Mutating an antibody Fv against a sulfur carrier protein

The target is the molybdopterin synthase sulfur carrier subunit from Gammaproteobacteria.

Target sequence: MIRILYFARLREQLQTDSERLELPADITDIAALSRLLRARGGVWEEAFSGPTLMSAVNQEVANPDTAIADGDEVAFFPPVTGG

Starting Fv, with heavy (HC) and light (LC) chains each numbered sequentially: VH: QVQLVQSGAEVKKPGASVKVSCKAFGYIDTHDFIHWVRQAPGQGLEWVGWIILNSGKTKYAQKFQGRVTMTRDTSISTAYMELSRLRSDDTAVYYCARKDYEKPYSGLDVWGQGTMVTVSS VL: DIQMTQSPSSVSASVGDRVTIACRASQDIFYDLNWYQQRPGKAPQLLIYAADNLESGVPSRFSGSGSGTDFTLTINSLQPEDFATYYCQQDFLGPETFGGGTKLEIK

The two are predicted to dock like this:
Amino acid sequence: MIRILYFARLREQLQTDSERLELPADITDIAALSRLLRARGGVWEEAFSGPTLMSAVNQEVANPDTAIADGDEVAFFPPVTGG
Amino acid sequence: QVQLVQSGAEVKKPGASVKVSCKAFGYIDTHDFIHWVRQAPGQGLEWVGWIILNSGKTKYAQKFQGRVTMTRDTSISTAYMELSRLRSDDTAVYYCARKDYEKPYSGLDVWGQGTMVTVSS
Amino acid sequence: DIQMTQSPSSVSASVGDRVTIACRASQDIFYDLNWYQQRPGKAPQLLIYAADNLESGVPSRFSGSGSGTDFTLTINSLQPEDFATYYCQQDFLGPETFGGGTKLEIK
């Protein structure tokens, strides 16, 4: 079971700010998770097919190859603007 | 209700190590994060790091890398923070605090009472 | 690391006043900003999480606002128990840094 957080426009597009997901055995990294979420179709396909999204695992910025496991917290967010 | 109870005050000499414990009472999810935060006398709060209780994964502030080790013993619902090569500027109250895994976008909602660590020659 | 700048560092006020405390992040943290109250000699207590959500049991005279980089804690009609130090904390990316604190003193 992982927790997924959605920020900014994703929250509005998906009409939710978070979800819990039982992680299928073949979903082991951010890329695989992104494909799983995109495969839901509709607004999910739109949200995950558009401009590059950023991700984090347990509040550390991640890349598509970053591993995920039971108990992790994953965030998806648009590119951040620095101060 | 969840309570965090920390070990008692410590007086140490420079160069020594200290290990502070933080025992959870009541329901605590093994996915919860235990954060460690310190406060030098008259100063603000300084984040030291966190540990995830079930996996043992840790993250430390850069300032403490190489000197801090966070561990846990899930059989007694206890987290530990050990700080080595103590200096006088490590004198502070050390707090443990819980971040609830079940709440999205949560803060540190439960705090221990704090453990005073005094480093003096 | 994400820097958190609080202002003012201290403020003197009277019971019944309204006080506003500001917190600025060095980069976008969206809504992941928490506020804590620390009374003298006590551990900090969570007041507000995710910018504007009151923690259970926190009086409604406390409110939070803001998103992105600029955040505000407001205390309406100060009470004697509100004289304390207040800290913001970003909870978006590690390290989960705190602001420098704002000491609220009785005038």
């Amino acid at each position: 079971m992982i927790r997924i957080l959605y920020f900014a426009r994703l929250r509005e597009q998906l009409q939710t700010d978070s979800e819990r997901l039982e992680l299928p055995a073949d979903i082991t990294d951010i890329a695989a998770l992104s494909r799983l979420l995109r495969a839901r179709g509709g607004v999910w396909e739109e949200a995950f097919s558009g401009p590059t999204l950023m991700s984090a695992v347990n509040q550390e910025v991640a890349n598509p190859d970053t591993a995920i496991a039971d108990g992790d917290e994953v965030a998806f967010f648009p590119p951040v603007t620095g101060g | 209700q969840v309570q965090l109870v920390q070990s008692g005050a410590e007086v140490k000499k420079p160069g020594a190590s200290v290990k502070v414990s933080c025992k959870a009472f009541g329901y605590i999810d093994t996915h919860d994060f235990i954060h460690w935060v310190r406060q030098a006398p008259g100063q603000g709060l300084e984040w030291v790091g966190w540990i995830i209780l079930n996996s043992g994964k840790t993250k430390y502030a850069q300032k403490f890398q190489g000197r801090v080790t966070m561990t846990r013993d899930t059989s007694i619902s206890t987290a530990y923070m050990e700080l080595s090569r103590l200096r006088s500027d490590d004198t502070a109250v050390y707090y443990c605090a819980r971040k609830d895994y079940e709440k999205p976008y949560s803060g540190l909602d439960v705090w221990g009472q704090g453990t005073m660590v005094t480093v003096s020659s | 690391d994400i820097q958190m700048t609080q202002s003012p560092s201290s403020v003197s006020a009277s019971v019944g006043d309204r006080v506003t405390i500001a917190c600025r992040a060095s980069q976008d943290i969206f809504y992941d900003l928490n506020w804590y109250q620390q009374r003298p000699g006590k551990a900090p207590q969570l007041l507000i999480y995710a910018a504007d959500n009151l923690e259970s049991g926190v009086p409604s005279r406390f409110s939070g606002s803001g998103s992105g980089t600029d955040f505000t804690l407001t205390i309406n009609s100060l009470q004697p128990e509100d004289f304390a130090t207040y800290y913001c904390q970003q909870d978006f990316l590690g390290p989960e840094t705190f602001g420098g604190g704002t000491k609220l003193e009785i005038k």

Every structure and binding outcome here is a prediction, and nothing has been measured.

1. True or false: K to A at HC position 59 loosens binding relative to the starting design? True, the mutant is predicted to bind far less tightly. HC K59, in CDR-H2, only grazes target E60, yet with alanine the complex has no reliable pose. Lost charge attraction may contribute, though so faint a contact hardly explains the drop. The starting design remains the incumbent, the best so far.

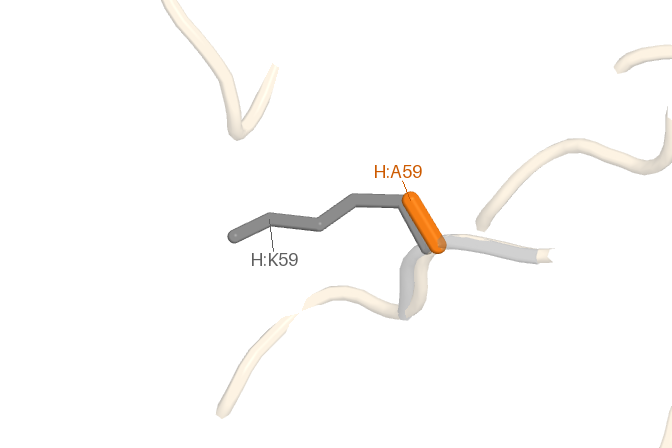
K to A at HC position 59, with the old binder overlaid on the new pose, the old side chain gray, the new one orange, and no target residue (otherwise blue) near enough to draw. Dashes in these pictures mark polar contacts in a single prediction; a bond that most other predictions lack is treated as absent in the text.

2. Would Y to W at HC position 101 hurt binding? No, it is predicted to help, and this mutant becomes the incumbent. The CDR-H3 residue keeps its backbone hydrogen bond to target R3 but loses tyrosine's bonds to the backbone of target R3 and D72. Its packing shifts from target R3 and G71 to I2 and R3, so the broader ring may repay the lost bonds.

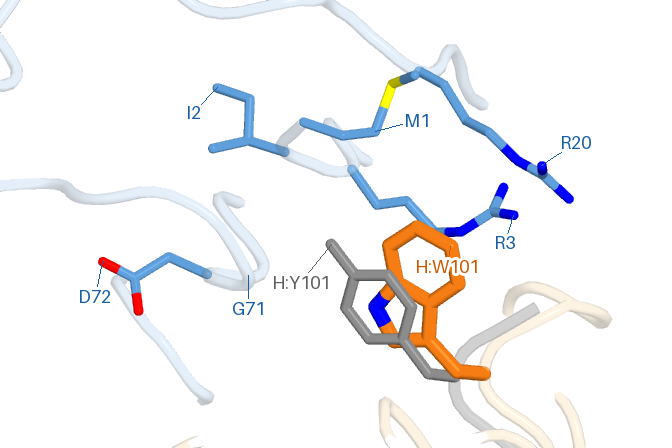
Y to W at HC position 101, with target I2, R3, G71 and D72.

3. What does D to Y at LC position 32 do? It weakens predicted binding. Either residue at this CDR-L1 site rests against target F7, but in the mutant LC F30 loses its contact with F7, and HC Y105 lets go of target R11. The added ring may crowd its neighbors.

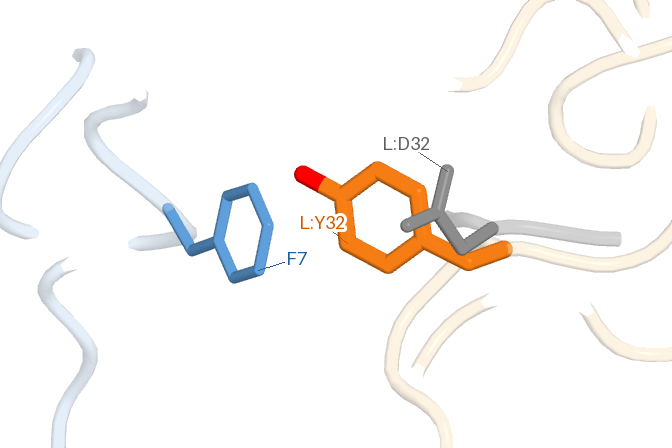
D to Y at LC position 32, with target F7.

4. Which binds more strongly, F to L at HC position 33 or the incumbent? Neither; they are predicted to be equivalent. The CDR-H1 phenylalanine only brushes target N58, and leucine makes no lasting contact, suggesting that the ring contributes little. HC F33 stays.

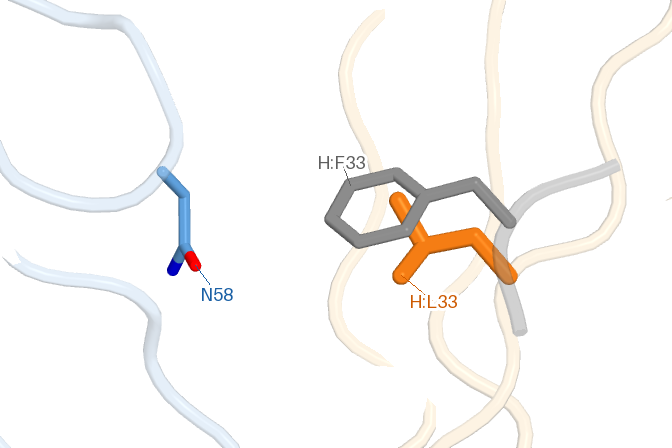
F to L at HC position 33, with target N58.

5. True or false: F to W at LC position 30 loosens binding? True, predicted binding is weaker. In CDR-L1, phenylalanine lies against target F7, A8, F77, P78 and V80. Tryptophan loses F77 and V80, so it seems to fit this nonpolar patch less well.

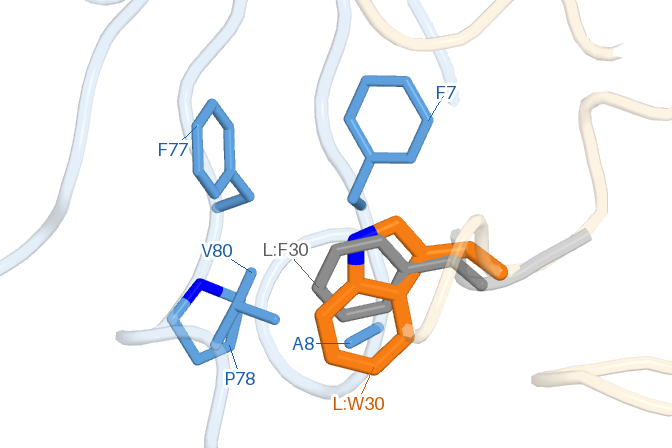
F to W at LC position 30, with target F7, A8, F77, P78 and V80.

6. Would P to H at HC position 104 hurt binding? Yes, it is predicted to. The CDR-H3 proline sits against target S18, whereas histidine hydrogen-bonds to target D17 and S18. Meanwhile HC Y105 loses its bond and packing with target R11. Proline's rigidity may hold the loop in a shape worth more than the new bonds.

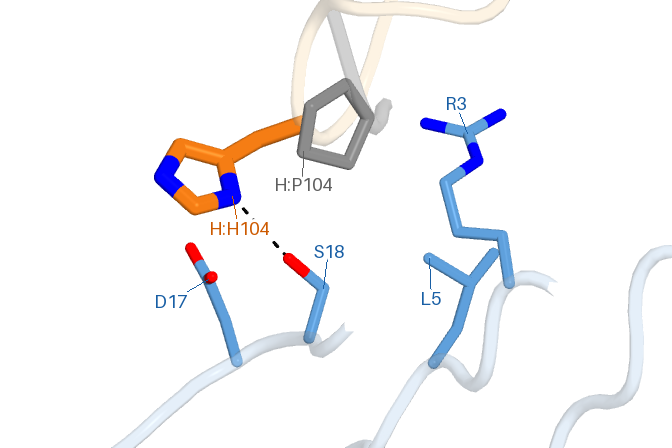
P to H at HC position 104, with target D17 and S18.

7. What does W to I at HC position 101 do? It greatly weakens modelled binding. Isoleucine retains the backbone bond and packing with target R3 but loses target I2, and HC Y105 again parts from target R11. A short, branched side chain apparently cannot replace a flat ring here.

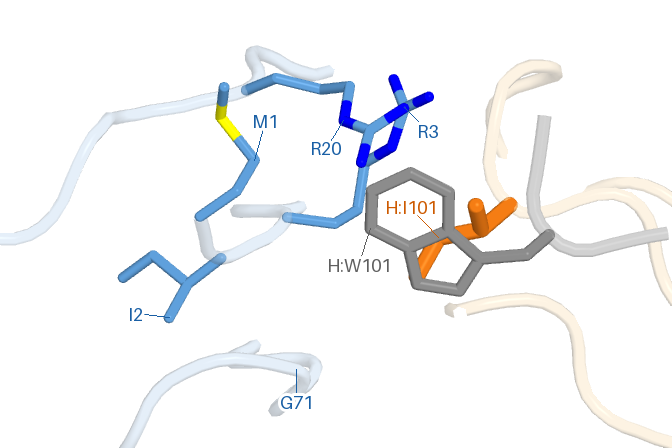
W to I at HC position 101, with target I2 and R3.

8. Which binds more strongly, F to E at LC position 30 or the incumbent? The incumbent, by a wide predicted margin. The mutant has no dependable pose from which to read contacts. Glutamate's charge is probably a poor match for the nonpolar patch around target F7 and F77 that phenylalanine covers.

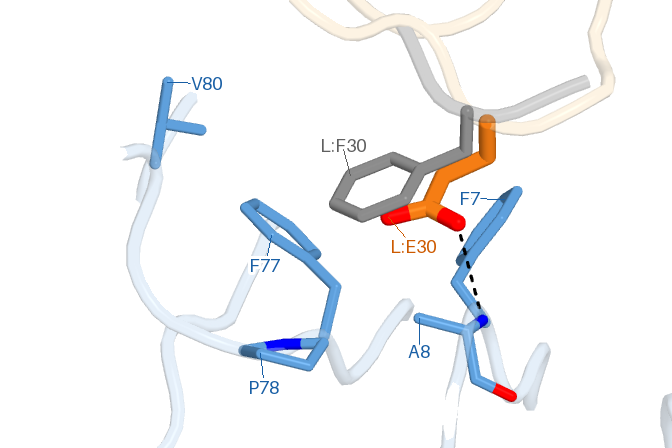
F to E at LC position 30, with target F7, A8, F77, P78 and V80.

9. True or false: G to L at LC position 94 loosens binding? False; the mutant is predicted to bind more tightly and becomes the incumbent. This CDR-L3 residue keeps its backbone-to-backbone bond with target Q59 and now also lies against Q59 and E60, plausibly filling space that glycine leaves empty. HC K59 settles against target E60, while HC W50 and LC E96 gain hydrogen bonds to target Q59. In exchange, Q59 loses a bond from LC D91 and packing from LC E96.

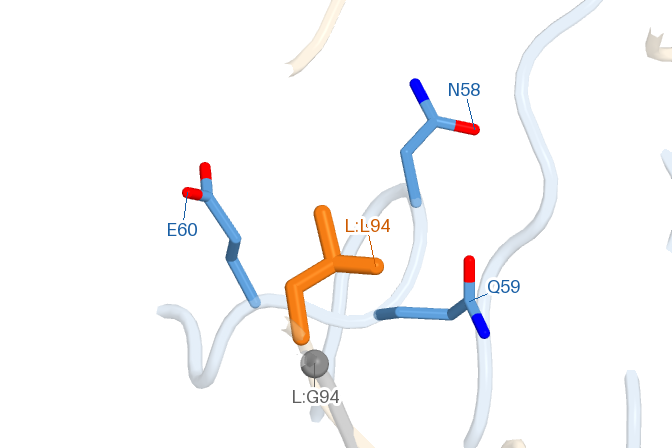
G to L at LC position 94, with target N58, Q59 and E60.

10. With LC L94 in place, would F to W at LC position 30 hurt binding? Yes, it is again predicted to hurt. Tryptophan reaches target F77 this time but still misses target V80, which also loses contact with LC D28. Phenylalanine's shape seems to matter more than extra ring area.

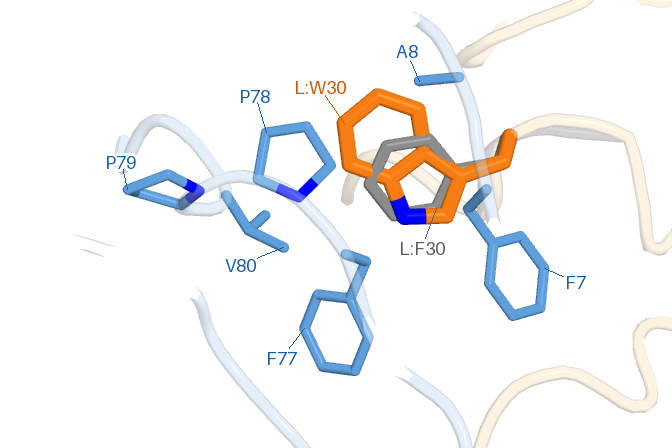
F to W at LC position 30, with target F7, F77, P78 and V80.

11. What does P to W at HC position 104 do? It sharply weakens predicted binding. Proline's contacts with target R3 and S18 give way to a hydrogen bond and packing with target D17. HC E102 and K103 gain backbone bonds to the target, but HC Y105 no longer rests on target R11. As with histidine, the loop appears to shift unfavorably.

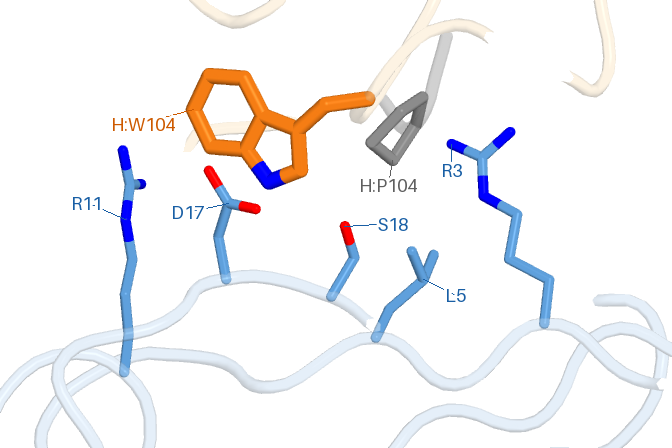
P to W at HC position 104, with target R3, R11, D17 and S18.

12. Which binds more strongly, F to R at HC position 33 or the incumbent? The mutant is predicted to be stronger and takes over as incumbent. Where phenylalanine skims target N58, arginine hydrogen-bonds to it and to the backbone of target G71. HC H31 gains packing with G71, though LC Y31 loses target R11. A long hydrogen-bond donor seems to satisfy polar groups that neither phenylalanine nor leucine can.

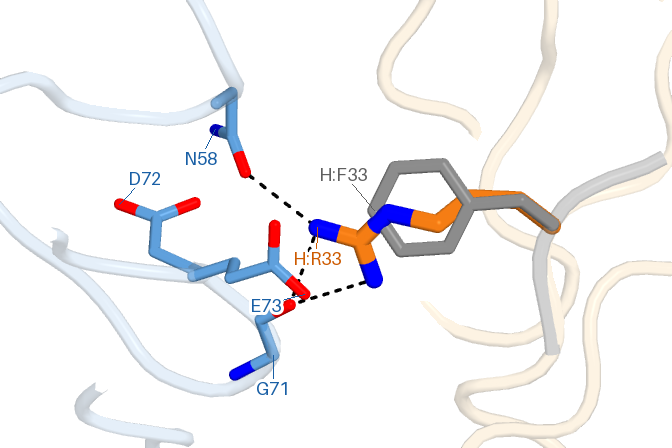
F to R at HC position 33, with target N58 and G71.

13. True or false: W to Y at HC position 101 now loosens binding? False; predicted binding is roughly equal, and HC W101 stays. Both rings contact target R3, G71 and D72. Tyrosine gives up target I2 but restores its bonds to the backbone of R3 and D72. Tryptophan's earlier advantage may therefore depend on the surrounding residues.

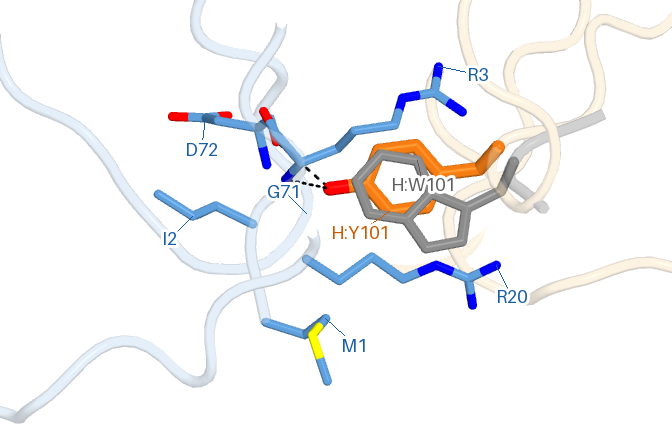
W to Y at HC position 101, with target I2, R3, G71 and D72.

14. Would F to L at LC position 92 hurt binding? Yes, weaker binding is expected. This CDR-L3 phenylalanine touches both target F7 and F77, while leucine reaches only F7. Spanning the two target rings probably takes the larger, aromatic side chain.

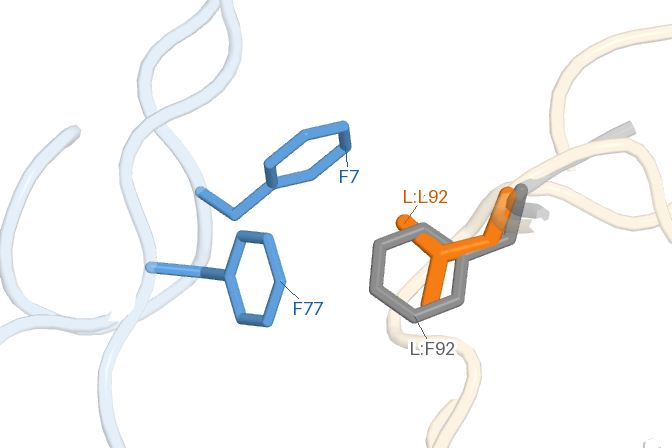
F to L at LC position 92, with target F7 and F77.

15. What does D to P at LC position 28 do? Nothing notable; predicted binding holds steady and the incumbent stays. The CDR-L1 aspartate grazes target V80 and T81, whereas proline sits against V80. HC W101 also gains contacts with target M1, R20 and G71, so the contacts alone do not explain the tie.

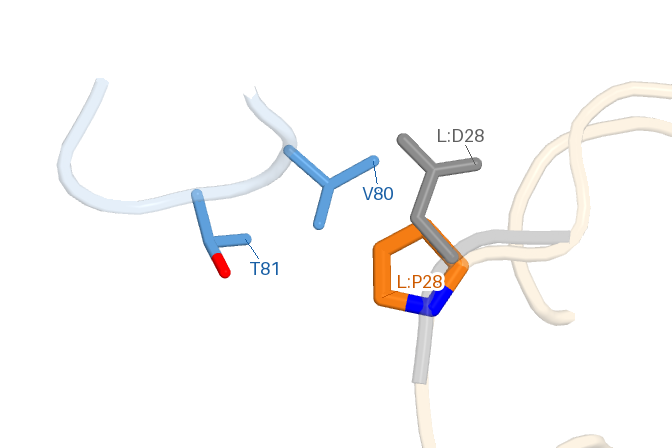
D to P at LC position 28, with target V80 and T81.

16. Which binds more strongly, D to L at LC position 28 or the incumbent? Neither, by prediction, so LC D28 stays. Leucine also turns a glancing touch on target V80 into packing, and LC Y31 regains target R11. This site may be too peripheral for nonpolar contact to add much.

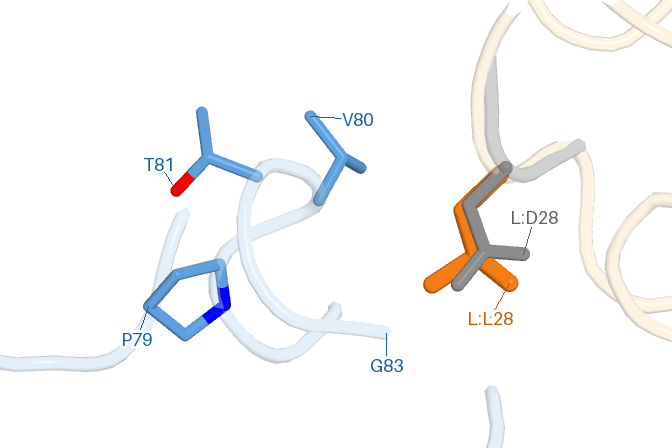
D to L at LC position 28, with target V80 and T81.

17. True or false: H to N at HC position 31 loosens binding? False; computed binding is about the same, and the incumbent stands. The CDR-H1 histidine hydrogen-bonds to target D70 and leans on target G71, while asparagine scarcely reaches G71. Those contacts appear dispensable, perhaps because water can replace them.

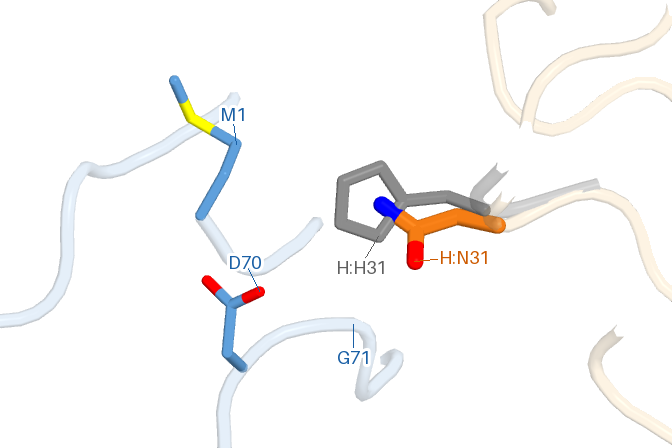
H to N at HC position 31, with target D70 and G71.

18. Would Y to F at HC position 105 hurt binding? No, no real effect is predicted, and HC Y105 stays. Without its hydroxyl, this CDR-H3 residue loses hydrogen bonds to target R11 and the backbone of target Y6 and D17. The ring still lies against target L5, F7, R11 and D17, and LC Y31 picks up R11. Packing seems to matter more here than the bonds.

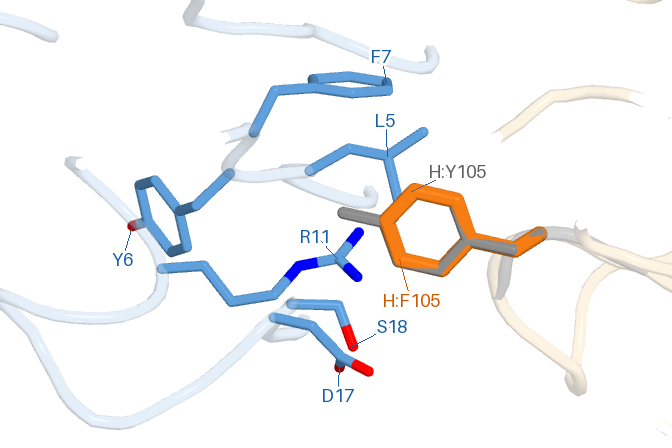
Y to F at HC position 105, with target L5, Y6, F7, R11 and D17.

The best design overall is mutant 12, which carries F to R at HC position 33, Y to W at HC position 101 and G to L at LC position 94. It is predicted to bind far better than the start, with a confidently modelled interface.

Its sequence: VH: QVQLVQSGAEVKKPGASVKVSCKAFGYIDTHDRIHWVRQAPGQGLEWVGWIILNSGKTKYAQKFQGRVTMTRDTSISTAYMELSRLRSDDTAVYYCARKDWEKPYSGLDVWGQGTMVTVSS VL: DIQMTQSPSSVSASVGDRVTIACRASQDIFYDLNWYQQRPGKAPQLLIYAADNLESGVPSRFSGSGSGTDFTLTINSLQPEDFATYYCQQDFLLPETFGGGTKLEIK

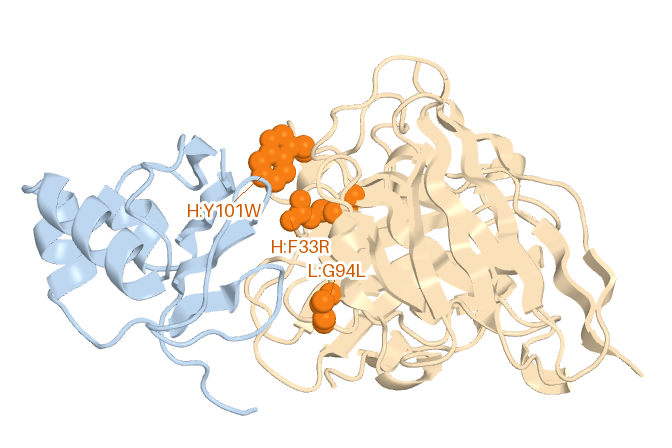
The final complex, with the target pale blue, the binder pale orange and side chains that differ from the start as orange spheres.

What does this target want from a binder? The predictions favor phenylalanines at LC positions 30 and 92 over target F7 and F77. In CDR-H3 they favor aromatic rings at HC positions 101 (W or Y, against target R3) and 105 (Y or F, against target L5, F7 and R11), with proline at HC position 104. Along target N58, Q59 and E60, they favor a hydrogen-bonding arginine at HC position 33, a space-filling leucine at LC position 94, and HC K59, which forms a salt bridge with E60 in the final model. LC position 28 and HC position 31 tolerate the mutations tried.

The predictions disfavor a negative charge or a larger ring at LC position 30, tyrosine at LC position 32, and removing HC K59 or the rings at HC position 101 and LC position 92. They also disfavor trading HC P104 for a bulky residue, even one that adds hydrogen bonds.